# Design review: a minibinder against ribonuclease VapC

Target, ribonuclease VapC from Pseudomonadota: MIALDSSALIALVQNEPEAQRIAERMAAAAKWLIGYPTELELHMVTAGKSNEAAARQVLHRLIGDAERISFDRVHLTAAQLAFDRFGKGRHPAALNYGDCMAYAVARVANCPLLYKGEDFARTDIRPVL

Starting binder, 63 residues: MKNLKKVKLSPEQQKELDKDIRVVRESMKEFIKQGGGNTEFFGALLTTVELLFKALEVRRRNR

The predicted pose of the binder on its target:
Amino acid sequence: MIALDSSALIALVQNEPEAQRIAERMAAAAKWLIGYPTELELHMVTAGKSNEAAARQVLHRLIGDAERISFDRVHLTAAQLAFDRFGKGRHPAALNYGDCMAYAVARVANCPLLYKGEDFARTDIRPVL
Amino acid sequence: MKNLKKVKLSPEQQKELDKDIRVVRESMKEFIKQGGGNTEFFGALLTTVELLFKALEVRRRNR
């Protein structure tokens, strides 16, 4: 089972260099978790792009079977700890608001996080990639 | 790790893929109609959508 960060899903939709590897890792995982805050982030990030409607349709199809995780008190505690340890202005990982939301889902579920880029790599979260 | 390029879709899955391809193509037509010149992003999305359907099929088989 894996948790999904927006950075990996955007890379996939935009066919960035990592897209093939991301798709293969998702195919290999029997279960995908996505927090509702991360789903909102995807909705916002695709807004105003030239391919907005098409990108949103493909993302909706992609995550249709992902288990949705509500953000509750245990996620708040994990996100607060993530910010205190790895947050922007506090640590080189510089986790922002959305990063802390995705971190919390992976941490509470005790599973790897599917992400792209260097920010999470500087934390203690287990990577999928 | 499976080679997604070799995954075959069922006729039903191919129909669903074709629906998403049509959405992407209609969005591209509207972008061009509004004066857009660079369609590279839509081409990338078309390439990715088939990959995604194959990934979803592999995941479904692993349940």

The site on VapC is mostly helical. Its nonpolar residues include Leu12, Val13, Ala23, Ala27, Trp32, Val58 and Leu62, and the binder covers them chiefly with its second helix. The binder's first helix lies along target Ser50, Ala54, Gln57, Val58 and Arg61. Salt bridges join binder Asp20 to target Arg61, and binder Arg59 and Arg63 to target Asp65.

Every structure and effect on binding described here is computed rather than measured. Each mutant is made from, and compared with, the best design so far, called the parent sequence.

## 1. Glutamate 16 to phenylalanine

Predicted binding is reduced after changing glutamate 16 to phenylalanine. Glu16, in the first helix, has no steady target contact, and the mutant cannot be placed reliably on VapC, so the contacts do not explain the loss.

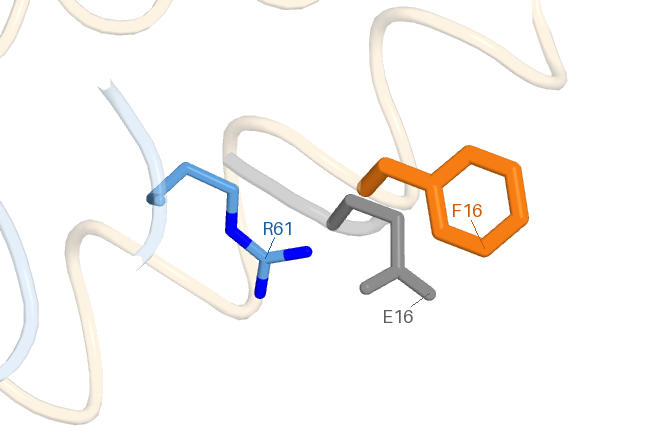
Glutamate 16 (gray) to phenylalanine (orange), overlaid on the parent pose, with target Arg61 (blue). Only one of the repeated predictions is pictured each time, with dashes for its possible hydrogen bonds; a bond that most other predictions lack is treated as absent in the text.

## 2. Arginine 63 to lysine

Arginine 63 to lysine is predicted to preserve affinity. The binder's last residue loses its salt bridge to target Asp65, and binder Leu56 loses contact with target Arg61. The terminal bridge appears dispensable, but with no gain the edit is not kept.

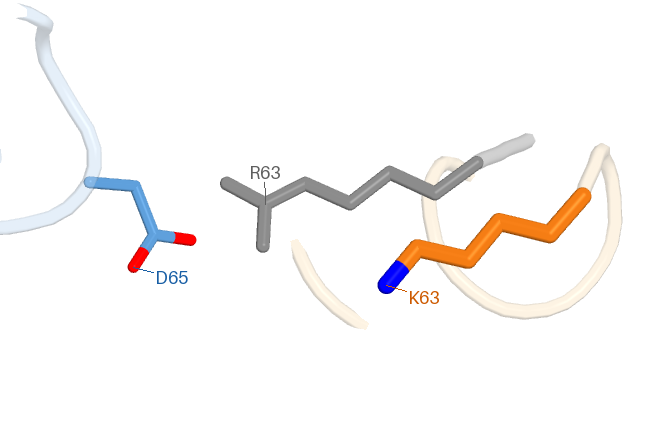
Arginine 63 to lysine, with target Asp65.

## 3. Leucine 45 to glutamate

Leucine 45 to glutamate brings a predicted impairment. Leu45, in the second helix, rests against target Val13, whereas the mutant has no dependable binding pose. A likely reason is the cost of stripping water from a carboxylate beside nonpolar side chains.

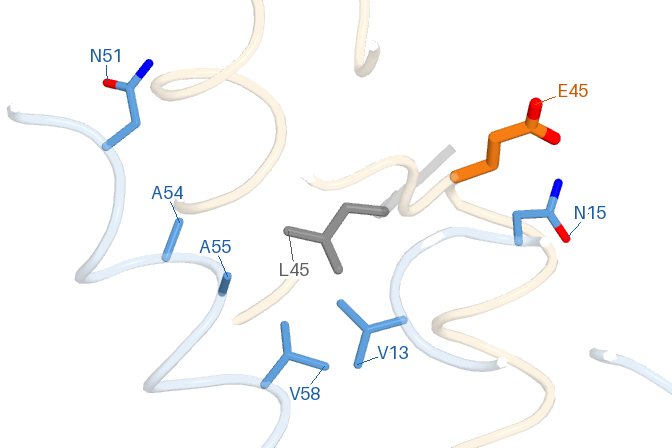
Leucine 45 to glutamate, with target Val13, Ala54, Ala55 and Val58.

## 4. Leucine 4 to alanine, valine 49 to leucine

With leucine 4 to alanine and valine 49 to leucine, the modelled interaction loses strength. Leu4, in the binder's N-terminal loop, only grazes target Ala27, while Val49 in the second helix meets target Val58. The mutant's placement is uncertain. The larger leucine may crowd the interface, but neither edit is tested alone.

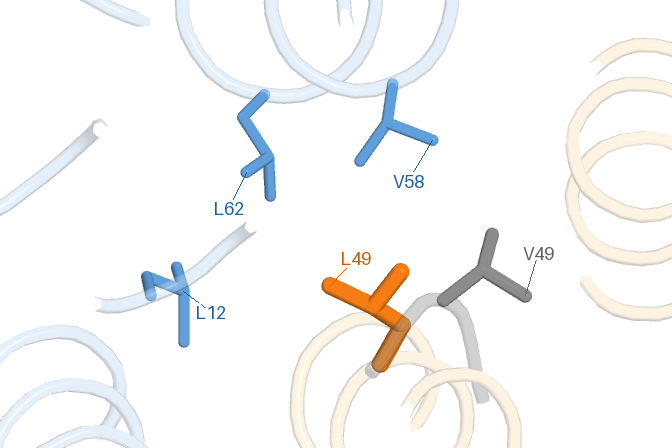
Valine 49 to leucine, with target Leu12, Val58 and Leu62.

## 5. Leucine 45 to tyrosine

Computed binding falls after changing leucine 45 to tyrosine. Leucine contacts target Val13, and no convincing complex emerges with tyrosine in its place. The rigid ring and its polar hydroxyl may fit poorly in a space that suits an aliphatic side chain.

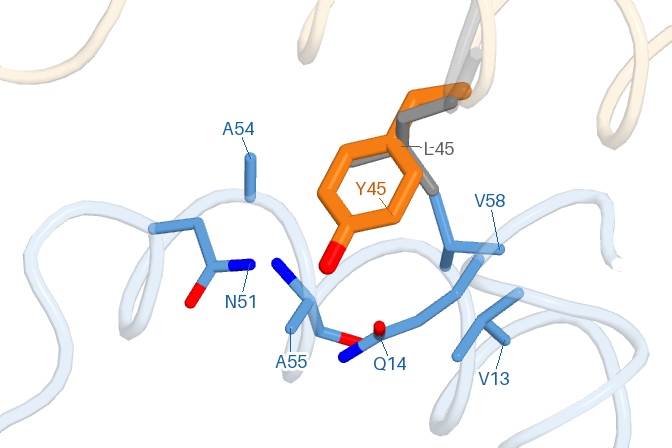
Leucine 45 to tyrosine, with target Val13, Gln14, Asn51 and Val58.

## 6. Serine 27 to aspartate, valine 58 to alanine

Serine 27 to aspartate with valine 58 to alanine is predicted to reduce affinity. Ser27, in the first helix, sits against target Ala54, while the binder's Val58, in the second, makes no lasting contact. The mutant does not settle into a clear pose. A larger, charged residue facing Ala54 is a plausible cause, though the alanine could also contribute.

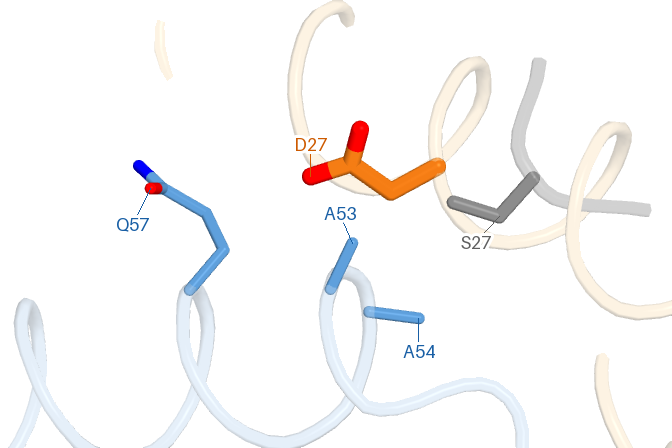
Serine 27 to aspartate, with target Ala53, Ala54 and Gln57.

## 7. Leucine 56 to arginine

Leucine 56 to arginine is expected to impair binding. Leu56, late in the second helix, touches target Trp32 and Arg61. The mutant has no trustworthy pose, so repulsion between the new positive charge and Arg61 remains an inference.

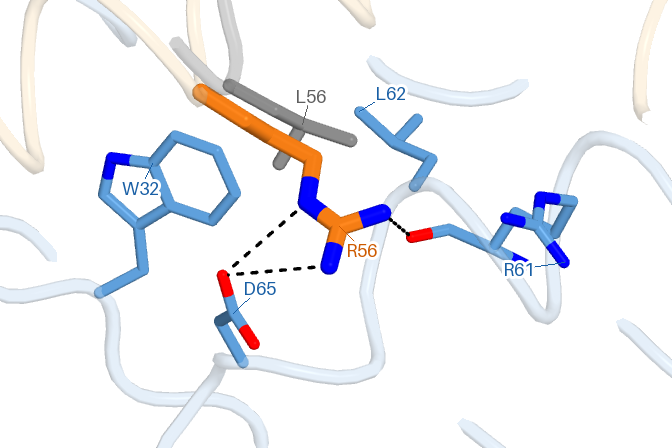
Leucine 56 to arginine, with target Trp32, Arg61, Leu62 and Asp65.

## 8. Phenylalanine 42 to arginine

The modelled interaction weakens with phenylalanine 42 to arginine. Phe42, early in the second helix, lies against Asn51 in a target loop, and the mutant's position on VapC is unresolved. A flexible, charged chain may be a poor substitute for the ring's broad nonpolar face.

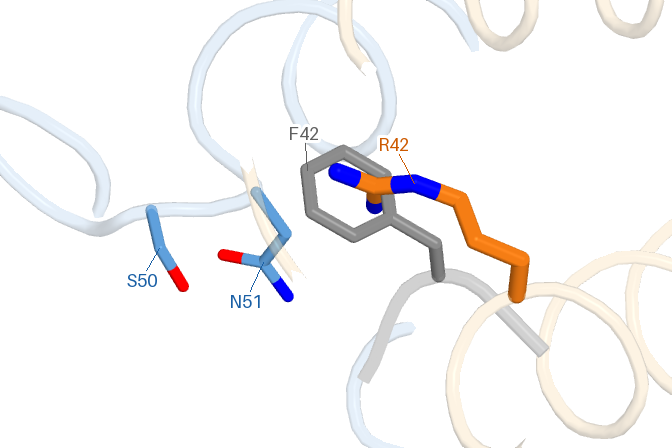
Phenylalanine 42 to arginine, with target Ser50 and Asn51.

## 9. Methionine 1 to arginine

Predicted binding is about unchanged after methionine 1 to arginine. Neither residue holds a steady contact from the binder's N-terminus. At the other end, Arg63 loses its bridge to target Asp65, again at little apparent cost. The starting design remains the parent sequence.

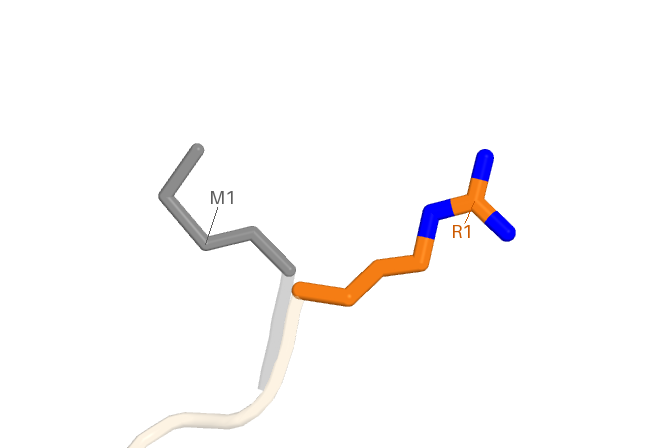
Methionine 1 to arginine, with the parent overlaid on the mutant pose and no target residue near enough to draw.

## 10. Lysine 2 to valine

Lysine 2 to valine is predicted to enhance affinity. Lys2 has no stable partner, whereas valine brings the N-terminal loop against target Ala28, a small nonpolar surface suited to its methyl groups.

Elsewhere, binder Phe41 gains a backbone hydrogen bond to target Asn51, and binder Ala44 and Leu45 reach target Gln14 and Ala55, respectively. Binder Val49 and Leu56 let go of target Val58 and Arg61. The benefit may therefore extend beyond the valine contact. This mutant becomes the parent sequence.

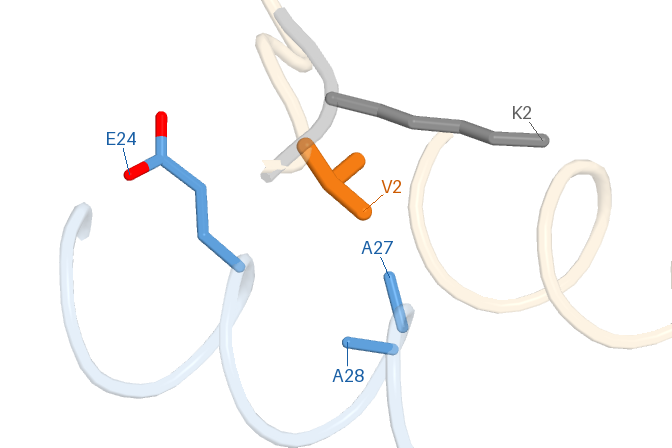
Lysine 2 to valine, with target Glu24, Ala27 and Ala28.

## 11. Phenylalanine 41 to proline, leucine 52 to alanine

Phenylalanine 41 to proline with leucine 52 to alanine gives a large predicted improvement. Proline keeps the packing and backbone hydrogen bond with target Asn51 but gives up Gln14. Alanine still touches target Leu62 but no longer reaches Leu12. Binder Val49 regains target Val58, while binder Asp20 loses its packing against target Arg61.

Smaller side chains may let the second helix seat better, and proline is often tolerated near the start of a helix. Their contributions cannot be separated, and both edits enter the parent sequence.

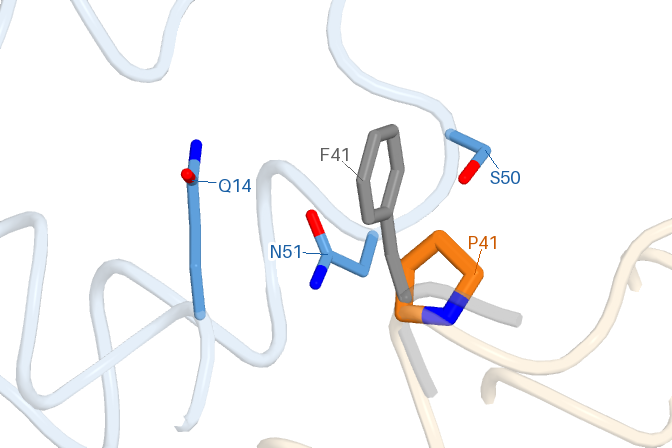
Phenylalanine 41 to proline, with target Gln14, Ser50 and Asn51.

## 12. Leucine 4 to glutamate, alanine 55 to valine

With leucine 4 to glutamate and alanine 55 to valine, the modelled interaction keeps roughly its strength. Position 4 loses target Ala23 and Glu24, and binder Val2 leaves target Ala28. In the second helix, valine retains target Ala27 and adds Ala23, Met26 and Trp32. Better helix packing may offset a looser loop. Neither edit is carried forward.

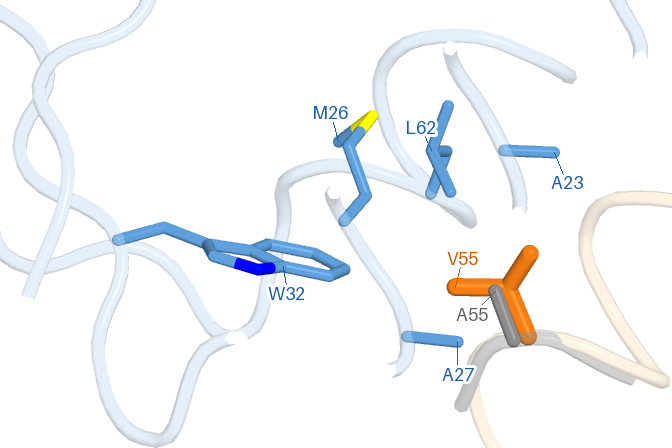
Alanine 55 to valine, with target Ala23, Met26, Ala27 and Trp32.

## 13. Leucine 56 to aspartate

Computed binding improves after changing leucine 56 to aspartate. A nonpolar contact with target Trp32 gives way to a salt bridge with Arg61. Since arginine here fares worse in the starting design, charge complementarity is a reasonable explanation.

Binder Met1 also settles against target Glu24, Arg25 and Ala28, while binder Val2 loses Ala28 and Pro41 loses its hold on target Asn51. The aspartate joins the parent sequence.

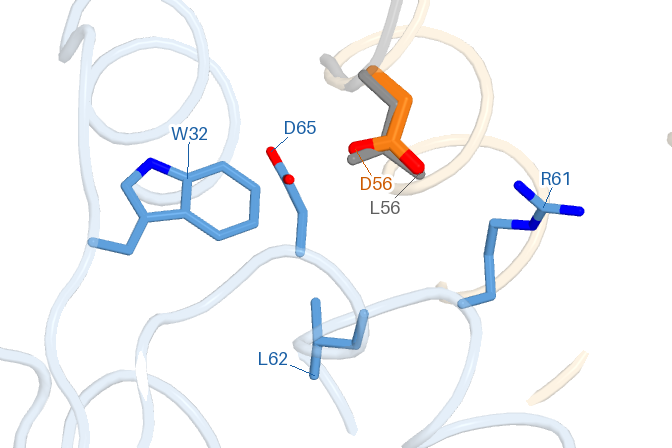
Leucine 56 to aspartate, with target Trp32, Arg61, Leu62 and Asp65.

## 14. Valine 23 to arginine, leucine 51 to arginine

Valine 23 to arginine with leucine 51 to arginine is predicted to reduce affinity sharply. Val23 in the first helix touches target Gln57, and Leu51 in the second touches target Ala19. No reliable complex is obtained for the mutant. Long, charged side chains probably disrupt this close packing, though either edit could dominate.

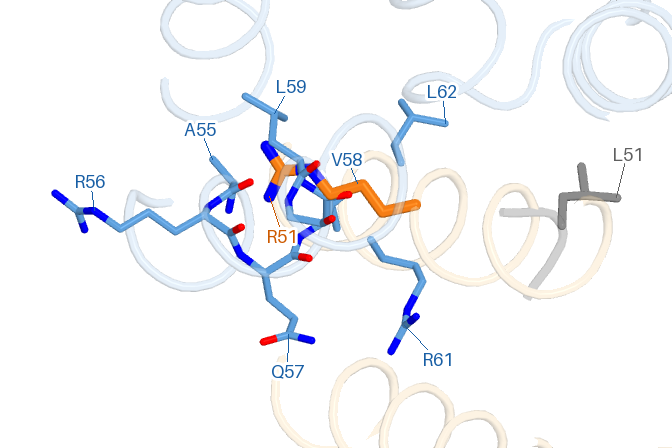
Leucine 51 to arginine, overlaid on the parent pose, with target Ala55 through Leu62.

## 15. Leucine 45 to asparagine

Leucine 45 to asparagine brings a severe predicted impairment. Leucine now nestles among target Val13, Thr46 and Val58, whereas asparagine meets Asn15 instead and the binder shifts. Binder Phe42 picks up target Gln14 and Thr46, and binder Val2 regains target Ala28. Binder Met1 loses target Glu24 and Ala28, and binder Asn3 loses its hydrogen bond to target Gln20. The leucine appears to be a hydrophobic anchor that a polar residue of similar size cannot replace.

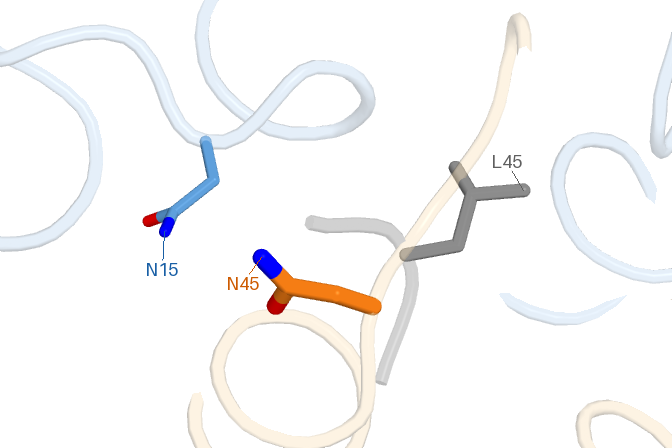
Leucine 45 to asparagine, with the parent overlaid on the mutant pose and target Asn15 drawn.

## 16. Lysine 5 to arginine, leucine 45 to glutamine

With lysine 5 to arginine and leucine 45 to glutamine, the modelled interaction is far weaker. In the parent sequence, loop residue Lys5 lies against target Gln20 and hydrogen bonds to it, while Leu45 contacts target Val13, Thr46 and Val58. The mutant cannot be positioned with confidence. The other results at position 45 point to the glutamine, although the arginine may share responsibility.

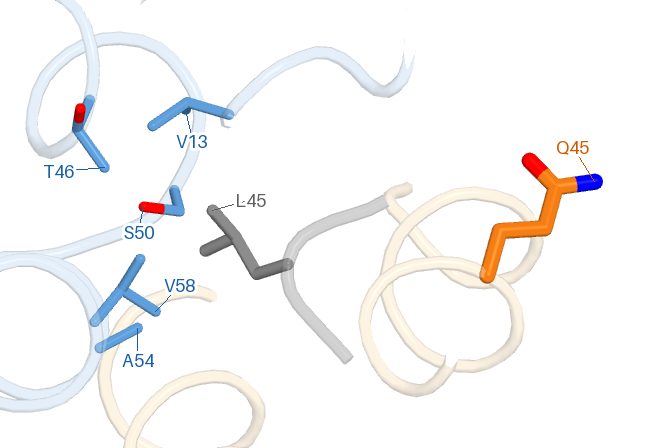
Leucine 45 to glutamine, overlaid on the parent pose, with target Val13, Thr46 and Val58.

## 17. Aspartate 20 to tyrosine, proline 41 to phenylalanine

Predicted binding drops steeply after aspartate 20 to tyrosine and proline 41 to phenylalanine. Asp20, in the first helix, makes a hydrogen bond to target Gln57 and a salt bridge to Arg61; tyrosine merely rests against both. Position 41 trades target Lys49 for Gln14 and Asn51.

Binder Ala44 gains target Asn15 and binder Leu45 gains target Ala54 and Ala55, but binder Met1 leaves target Glu24, Arg25 and Ala28. The lost polar bonds, the restored bulk at position 41, or both may account for the drop.

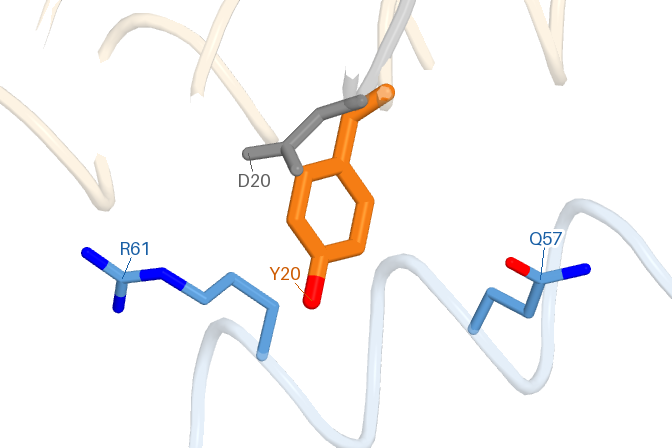
Aspartate 20 to tyrosine, with target Gln57 and Arg61.

## 18. Phenylalanine 53 to asparagine

Phenylalanine 53 to asparagine is predicted to enhance affinity. Both side chains contact target Arg61 from the second helix. With asparagine present, binder Glu16 forms a salt bridge to that arginine and binder Asp20 adds packing against it. Binder Leu51 gains target Ala23, while binder Met1 loses target Glu24. Replacing the ring with a small polar group may give the binder's acidic residues better access to Arg61. The edit is kept.

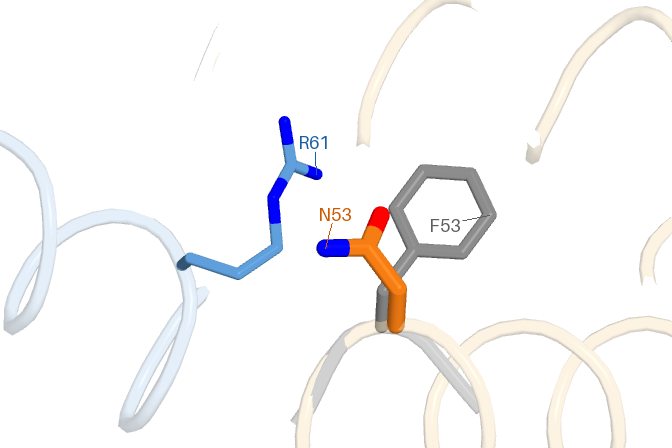
Phenylalanine 53 to asparagine, with target Arg61.

## The best design and what VapC favors

The best design is mutant 18: MVNLKKVKLSPEQQKELDKDIRVVRESMKEFIKQGGGNTEPFGALLTTVELANKADEVRRRNR

It carries lysine 2 to valine, phenylalanine 41 to proline, leucine 52 to alanine, phenylalanine 53 to asparagine and leucine 56 to aspartate. It is predicted to bind far better than the starting design, and its interface is modelled with confidence.

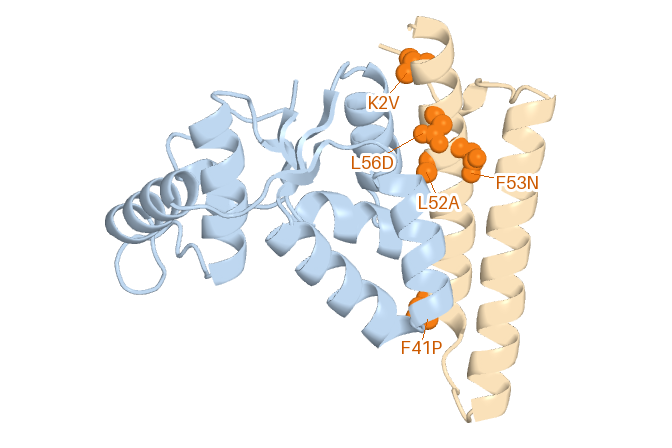
The final complex, with the target pale blue, the binder pale orange and side chains that differ from the start as orange spheres.

The predictions favor a compact, largely nonpolar center on the binder's second helix. Leu45 sits among target Val13, Thr46 and Val58, with binder Thr48, Val49 and Ala52 continuing across target Leu12, Val58 and Leu62. Thr48 also hydrogen bonds to the backbone of target Leu12. Binder Pro41 and Ala52 are favored as a pair over their bulkier predecessors.

Around target Arg61, the preference is for acidic and small polar side chains: binder Glu16, Asp20 and Asp56 supply salt bridges, with Asn53 alongside. Toward the edges, binder Val23, Ser27, Phe42 and Leu51 provide close packing, and the N-terminal loop lies along target Gln20 to Arg25. Valine is favored over lysine at binder position 2, although its own contact does not persist, while the salt bridge from binder Arg63 appears optional.

The predictions argue against charged or polar replacements for binder Leu45, including tyrosine, against arginine at 42 or 56, and against phenylalanine at 16. Paired edits suggest, less firmly, keeping Asp20 and Val49 and avoiding added bulk and charge at binder positions 23, 27 and 51.